The binder covers a stretch of an actinomycete SMI1/KNR4 family protein where helices, strands and loops meet, and where aromatic side chains lie among charged ones. It is a 76-residue minibinder that reaches this surface mainly with its first helix, with further contacts from its third helix and its tail. All structures and binding effects here are computed, not measured.

Target sequence: MSVPAPESPSFEHVDFEALDSFRFPDGGGYPQSYREFVRSCGWARTLGLWLIYPPVQPGFADGRARAANLTEHFHTVFRDGEEEEFDWMIEPDGSWDLAERLEVFGWSENGDLLLWDVASRNADEEFPVWESRGMNTLHLLGSSLDEALLKLRERSEAQVIEPLRPARL

Starting binder: NEFREFDKNQKAQIGTNELIIKALKRAKKENLDEEDFLKFFDELWDLYEESEDFKGVSKEKAKKKALYYYEKVKKR

Structure prediction before any mutation:
Amino acid sequence: MSVPAPESPSFEHVDFEALDSFRFPDGGGYPQSYREFVRSCGWARTLGLWLIYPPVQPGFADGRARAANLTEHFHTVFRDGEEEEFDWMIEPDGSWDLAERLEVFGWSENGDLLLWDVASRNADEEFPVWESRGMNTLHLLGSSLDEALLKLRERSEAQVIEPLRPARL
Amino acid sequence: NEFREFDKNQKAQIGTNELIIKALKRAKKENLDEEDFLKFFDELWDLYEESEDFKGVSKEKAKKKALYYYEKVKKR
Repeated sequence: MSVPAPESPSFEHVDFEALDSFRFPDGGGYPQSYREFVRSCGWARTLGLWLIYPPVQPGFADGRARAANLTEHFHTVFRDGEEEEFDWMIEPDGSWDLAERLEVFGWSENGDLLLWDVASRNADEEFPVWESRGMNTLHLLGSSLDEALLKLRERSEAQVIEPLRPARL
Repeated sequence: NEFREFDKNQKAQIGTNELIIKALKRAKKENLDEEDFLKFFDELWDLYEESEDFKGVSKEKAKKKALYYYEKVKKR
């Protein structure tokens, strides 16, 4: 990983079997840079603000299930925005069609979202990574989570990935 | 634990963004002027403020953000 992982990561309830076995409708698994992030970082405060949701063991709703709930919120808000023609919500890089296929995998304490374009898996087995700032813009960050984290770090005061201790969820 | 605190902050920010979009939708549909828009946003905010998930979210910052996007709605 280009942004260094924490020395002592937190893996509470992380489901490493699901990390390897899960498949999207396109037949592919989780992107390689995301799998590397989960294995190296687990539950982490990333660049001071971000939480990237790992898969979690059955019986725990946090993690990928939480990200799925955020995805439904995101789609509901963007459908309303499309109906009302609030075009700023997809600017500068996005489109309403793109918004319908974006899936949340991370979130900041400021209410910004990290999302995958799950219909655009590339040759490196990665999804393009998008940011929605407060559900009011769509920005392409890069072709992988690793690339996206480097770009986010350029504008961030915090430069590191830290374990969540005590857990902040 | 710390996971629950992070989750509360996230829920509060998501809820705030949803309230802003709901207010903007109402302002467009009913052609609200600025005064009526902000009054409606205050009413929506007060309805959801009782939620423990709204602690730590600035109503003043949320209203400033809502007004910013209201101006975009009215320019159309």

Each trial makes substitutions in the working design, the best binder so far, and is compared with it.

## Trial 1: R4Y/D7W

In the binder's first helix, Arg4 grazes target Arg168 and Asp7 forms a salt bridge with target Arg66. Is R4Y/D7W predicted to improve binding?

No, it is roughly neutral and is not kept. Tyr4 finds no lasting contact, while Trp7 lies against target Tyr53, Asp62 and Arg66. The new packing may offset the lost salt bridge.

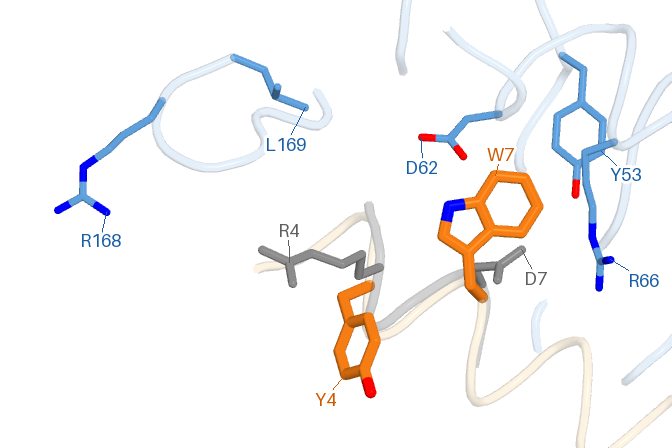
R4Y/D7W near target Tyr53, Asp62 and Arg66, with old side chains in gray, new ones in orange and target residues in blue. Each close-up shows one of several predicted models, with close polar atoms joined by dashes; the discussion ignores those that don't recur across predictions.

## Trial 2: N9D

Binder Asn9, in the first helix, only brushes target Trp107 and Glu109. Is the predicted effect of N9D beneficial, detrimental or neutral?

Neutral, so Asn9 stays. Asp9 also just brushes Trp107, and probably sits too loosely for its charge to matter.

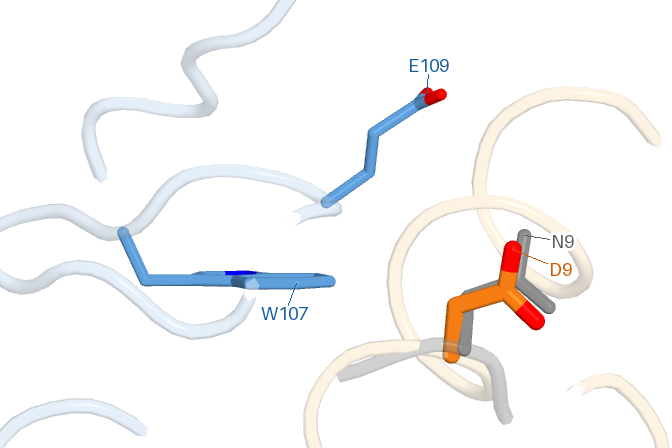
N9D beside target Trp107 and Glu109.

## Trial 3: F6A

Binder Phe6, in the first helix, rests on target Leu51, Glu109 and Leu169. Does F6A raise predicted binding?

It doesn't; binding is flat, and Phe6 stays. Ala6 still reaches Leu51 and Glu109. Binder Asp7 gains hydrogen bonds to target Tyr53 and Trp107 while binder Gln10 loses its bond to Tyr53, so the neighbors may be compensating.

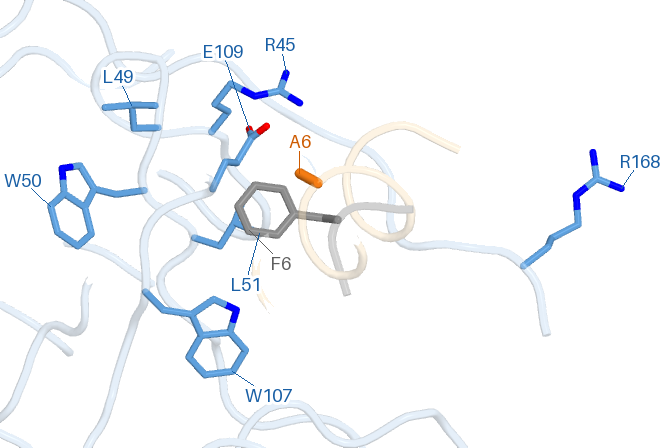
F6A with target Leu51, Trp107 and Glu109.

## Trial 4: R76K

Arg76, at the binder's tail, hydrogen-bonds to the backbone of target Glu85 and pairs with target Asp87. Would R76K be expected to beat the working design?

Probably not; they come out even, and Arg76 stays. Lys76 makes the same interactions, suggesting that either long, positive side chain serves.

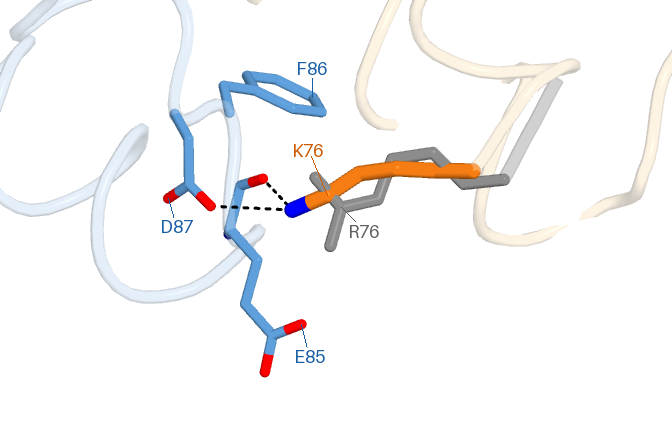
R76K with target Glu85, Phe86 and Asp87.

## Trial 5: E5V

Binder Glu5, in the first helix, has only slight contact with target Leu169. Which is predicted to bind more tightly, E5V or the working design?

Neither; they look equivalent, and Glu5 stays. Val5 merely skims target Glu109, so this position seems peripheral.

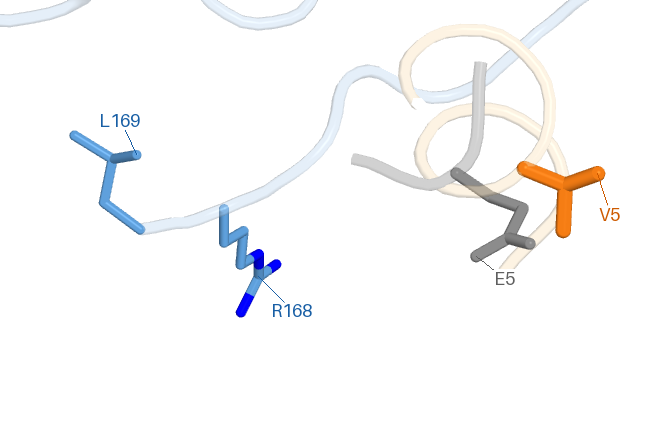
E5V near target Arg168 and Leu169.

## Trial 6: E2A/K25E

In the binder's first helix, Glu2 lies against target Leu164 and Pro166, while Lys25 pairs with target Asp80 and rests on Glu84. Is E2A/K25E predicted to bind worse than the working design?

Yes, it is worse and is dropped. The variant cannot be placed reliably on the target, so its contacts are unknown. A glutamate facing Asp80 and Glu84 could be repelled, but the packing lost at position 2 may also count.

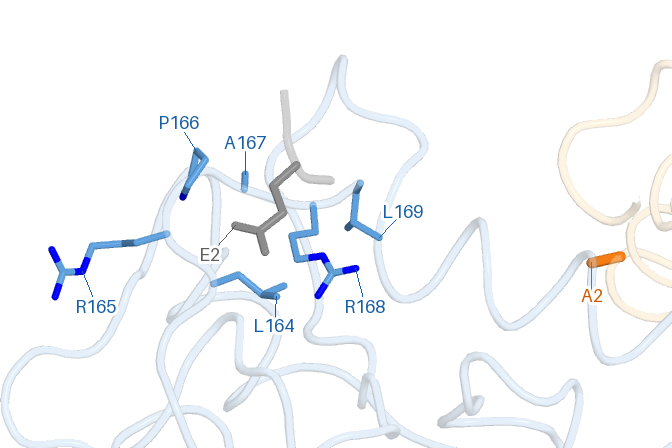
E2A, with the variant laid onto the earlier design's pose, near target Leu164 and Pro166.

## Trial 7: F6I/Y69N

Binder Phe6 sits on target Leu51, Glu109 and Leu169, and binder Tyr69, in the third helix, on target Trp88 and Asn136. Does F6I/Y69N improve predicted binding?

No, it is about neutral and is set aside. Ile6 nestles among target Trp43, Leu51, Leu164 and Leu169. Asn69 gives up Trp88 but hydrogen-bonds to Asn136, so both positions may be trading contacts of similar worth.

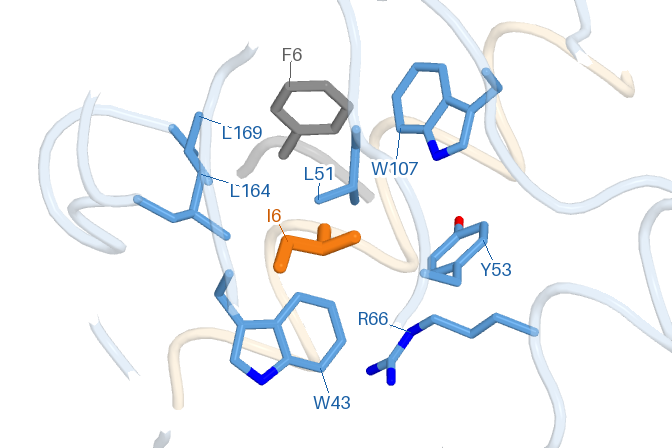
F6I among target Trp43, Leu51, Leu164 and Leu169.

## Trial 8: R4T/K11Y

In the binder's first helix, Arg4 grazes target Arg168, and Lys11 lies against target Arg66, positive beside positive. Is R4T/K11Y expected to help, hurt or make no difference?

It makes no real difference and is not kept. Thr4 only skims target Ala167, and Tyr11 target Asn69. Any relief from repulsion may be cancelled by losing the packing on Arg66.

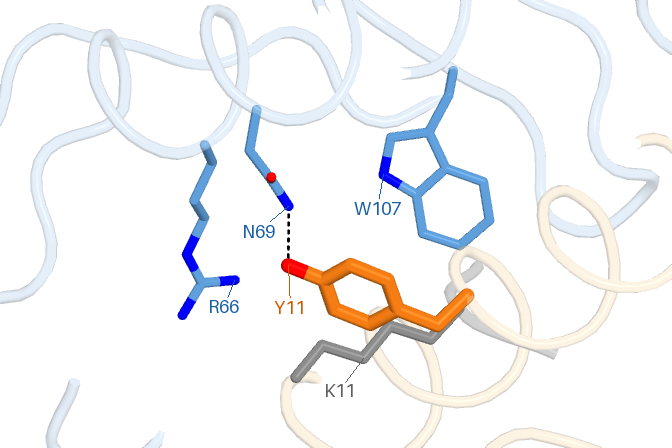
K11Y with target Arg66, Asn69 and Trp107.

## Trial 9: E2Q

Binder Glu2 rests on target Leu164 and Pro166. Does E2Q raise predicted binding?

It doesn't; binding is level, and Glu2 stays. Gln2 leaves those partners and just grazes target Leu169. Glu2's charge and packing thus seem dispensable, which points toward K25E in trial 6, although alanine is never tested alone here.

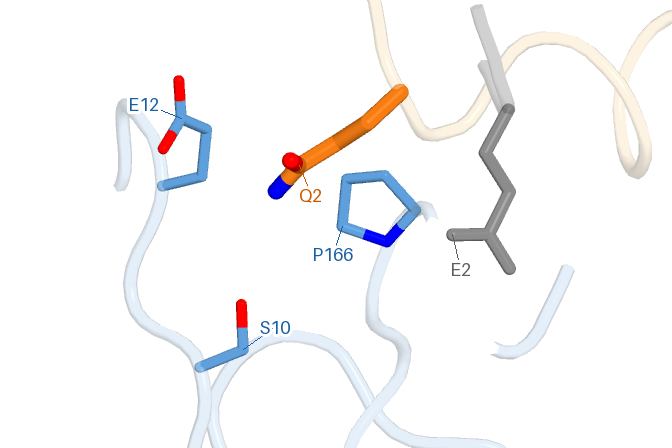
E2Q, with the old binder laid onto the new pose, and target Ser10, Glu12 and Pro166.

## Trial 10: K28E/K65E

Binder Lys28, late in the first helix, forms a salt bridge with target Glu84 and hydrogen-bonds to its backbone. Binder Lys65, in the third helix, brushes target Gly134 and Asn136. Would K28E/K65E be expected to outdo the working design?

Probably not; it falls short, and both lysines stay. Glu28 loses those bonds and puts negative charge beside Glu84, while Glu65 makes no lasting contact. Repulsion at position 28 is the likelier cause, though the pair is not separated.

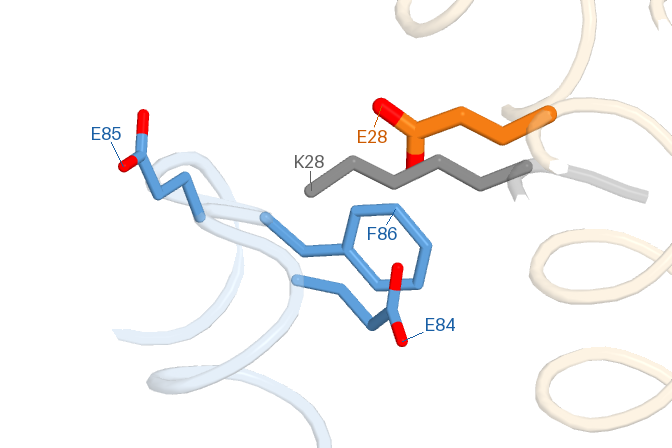
K28E beside target Glu84, Glu85 and Phe86.

## Trial 11: F6S

The ring of binder Phe6 lies on target Leu51, Glu109 and Leu169. Which has the tighter predicted binding, F6S or the working design?

Neither; they look alike, and Phe6 stays. Ser6 leaves the leucines but hydrogen-bonds to Glu109. Together with F6A, this suggests that the site does not need a large hydrophobic side chain.

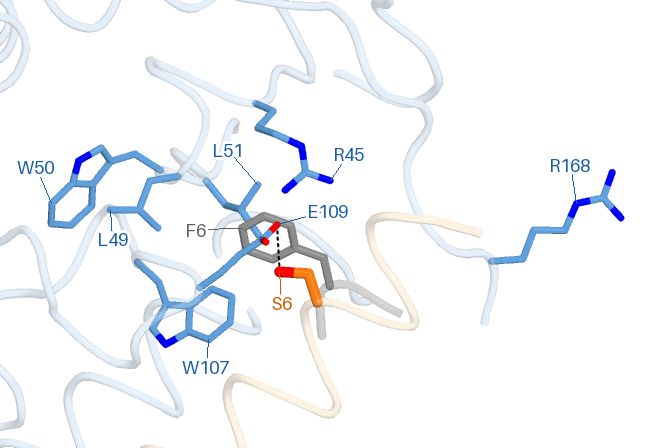
F6S with target Leu51, Trp107 and Glu109.

## Trial 12: F6L/D7N

Binder Phe6 contacts target Leu51, Glu109 and Leu169, and binder Asp7 pairs with target Arg66. Is F6L/D7N worse in predicted binding?

No, it is equivalent, and the working design stands. Leu6 meets target Glu109 and Leu164. Asn7 hydrogen-bonds to target Tyr53 and lies against Arg66 and Trp107, which may make up for the salt bridge.

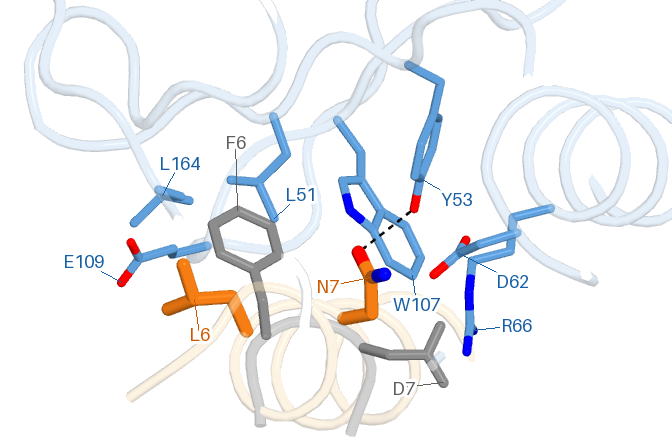
F6L/D7N with target Tyr53, Arg66, Trp107, Glu109 and Leu164.

## Trial 13: Q13K

Binder Gln13, midway along the first helix, rests on target Trp107, Asn110 and Gly111. Is Q13K predicted to improve binding?

No, it is roughly neutral, so Gln13 stays. Lys13 trades Trp107 for a hydrogen bond to the backbone of target Glu109. It forms no salt bridge, which may be why the added charge brings little.

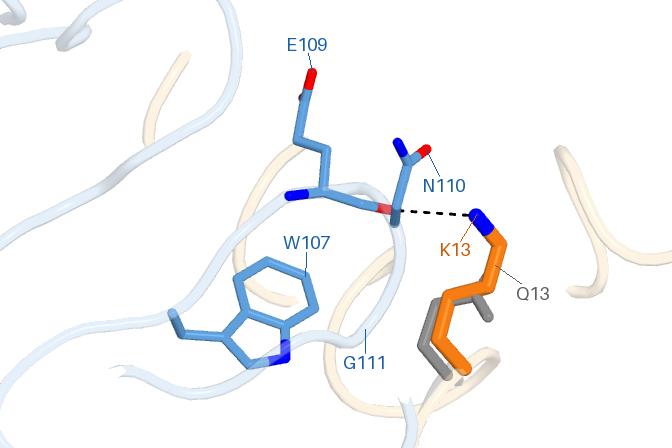
Q13K with target Trp107, Glu109, Asn110 and Gly111.

## Trial 14: D7F/K28E

Binder Asp7 and Lys28 form salt bridges with target Arg66 and Glu84, respectively. Is the predicted effect of D7F/K28E beneficial, detrimental or neutral?

Strongly detrimental, and it is dropped. No reliable bound arrangement emerges. Other variants tolerate losing Asp7, whereas both that carry K28E suffer, so suspicion falls on position 28. Removing salt bridges toward both ends of the helix at once may explain the larger loss.

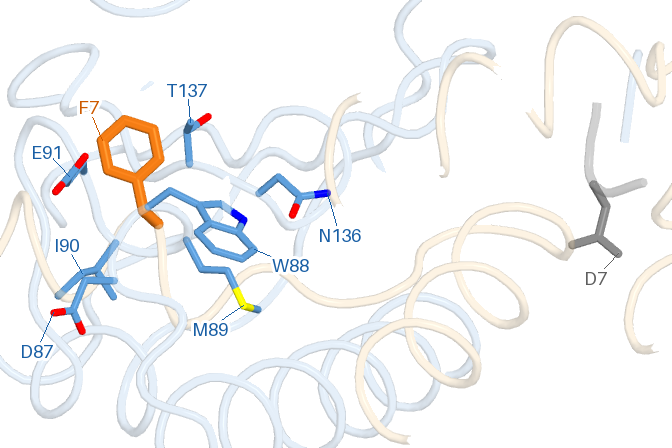
D7F, with the variant laid onto the earlier design's pose, and target Asp87, Trp88, Met89 and Asn136.

## Trial 15: N9L

Binder Asn9 makes only glancing contact with target Trp107 and Glu109. Does N9L raise predicted binding?

It does, and this variant becomes the working design. Leu9 settles against both residues. Since aspartate changes little here, the gain probably comes from nonpolar surface covering the tryptophan ring and the carbon stem of the glutamate.

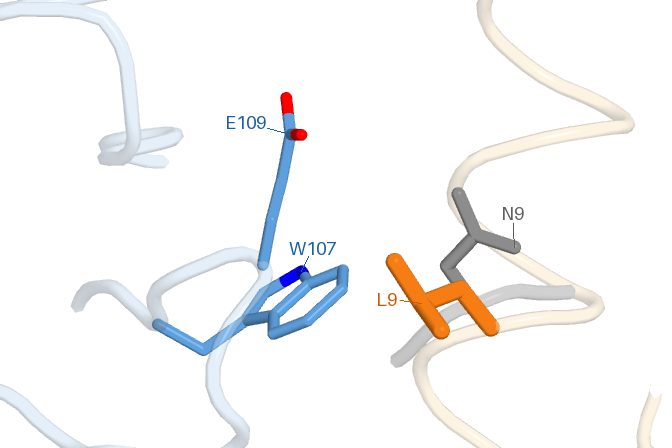
N9L beside target Trp107 and Glu109.

## Trial 16: F3L/E18K

In the first helix of the working design, which now carries Leu9, Phe3 lies against target Trp43, Leu164, Arg165 and Pro166, and Glu18 hydrogen-bonds to target His73. Would F3L/E18K be expected to bind better?

Probably not; they are even, and the pair is not kept. Leu3 packs against target Trp43, Leu51 and Leu164, while Lys18 only brushes His73. Binder Glu2 gains a salt bridge with target Arg45, perhaps offsetting the lost hydrogen bond.

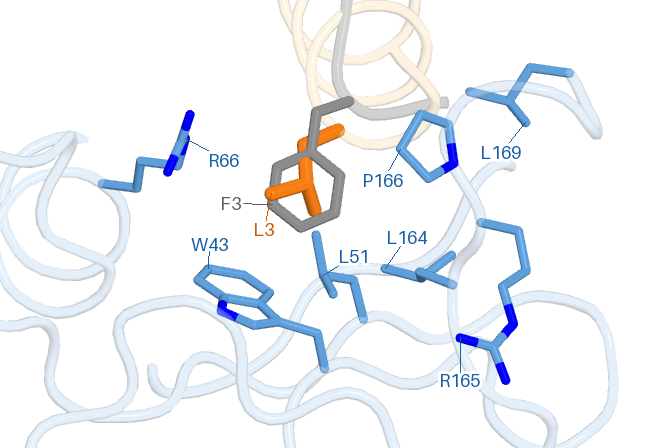
F3L among target Trp43, Leu51, Leu164 and Pro166.

## Trial 17: F3E/N17I

Binder Phe3 rests on target Trp43 and the Leu164 to Pro166 loop. Binder Asn17, in the same helix, touches target Gly134 and hydrogen-bonds to its backbone. Which is predicted to bind more tightly, F3E/N17I or the working design?

The variant, by a wide margin, and it becomes the working design. Glu3 forms a salt bridge with target Arg66 and hydrogen-bonds to Trp43 and the backbone of Ala167, while still lying against Pro166. Ile17 gives up the hydrogen bond but packs against target Val77, Gly134 and Met135. Glutamate seems to satisfy polar groups that a phenyl ring cannot, and isoleucine to suit a nonpolar patch. Neither is tested alone, so the credit belongs to the pair.

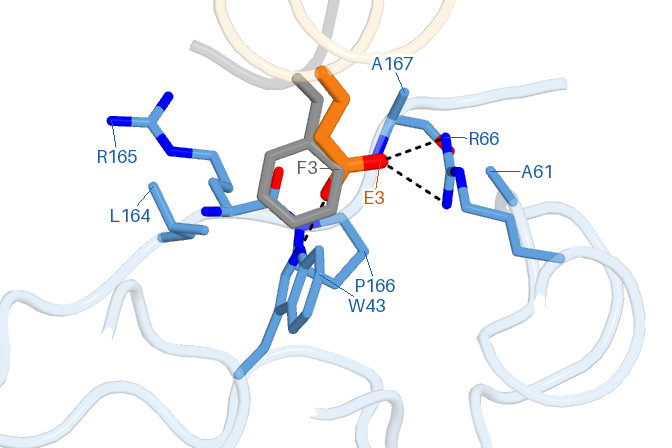
F3E with target Trp43, Arg66, Pro166 and Ala167.

## What this target wants

The best design overall is F3E/N9L/N17I. Its modelled interface is confident, and it is predicted to bind far better than the starting binder.

Final binder: NEEREFDKLQKAQIGTIELIIKALKRAKKENLDEEDFLKFFDELWDLYEESEDFKGVSKEKAKKKALYYYEKVKKR

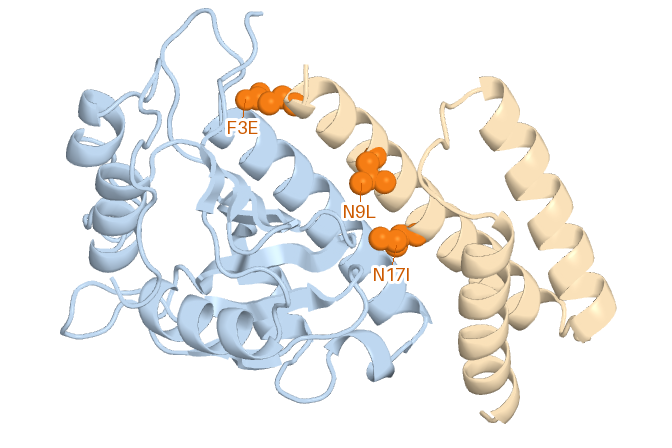
The whole final complex, with the target in pale blue, the binder in pale orange and side chains that differ from the start as orange spheres.

The predictions favor a first helix whose chemistry follows the surface beneath it. They favor leucine at binder position 9, over target Trp107. They also favor, as a pair, an acid at position 3, by target Arg66 and Trp43, and a branched nonpolar side chain at position 17, by target Val77 and Met135.

Farther along, they favor keeping binder Lys25 and Lys28 opposite target Asp80 and Glu84. Glutamate at either position is the thing to avoid: every variant carrying it loses predicted binding, though always alongside another substitution.

In the final model, binder Ile21, Leu24, Tyr69, Lys72 and Val73 cover target Phe86 and Trp88, and binder Gln10 and Ile14 meet target Tyr53 and His73, respectively. Most of these positions are never varied, so their needs remain untested. Binder positions 4, 5 and 6 accept varied side chains with little predicted effect, and position 76 takes lysine as readily as arginine.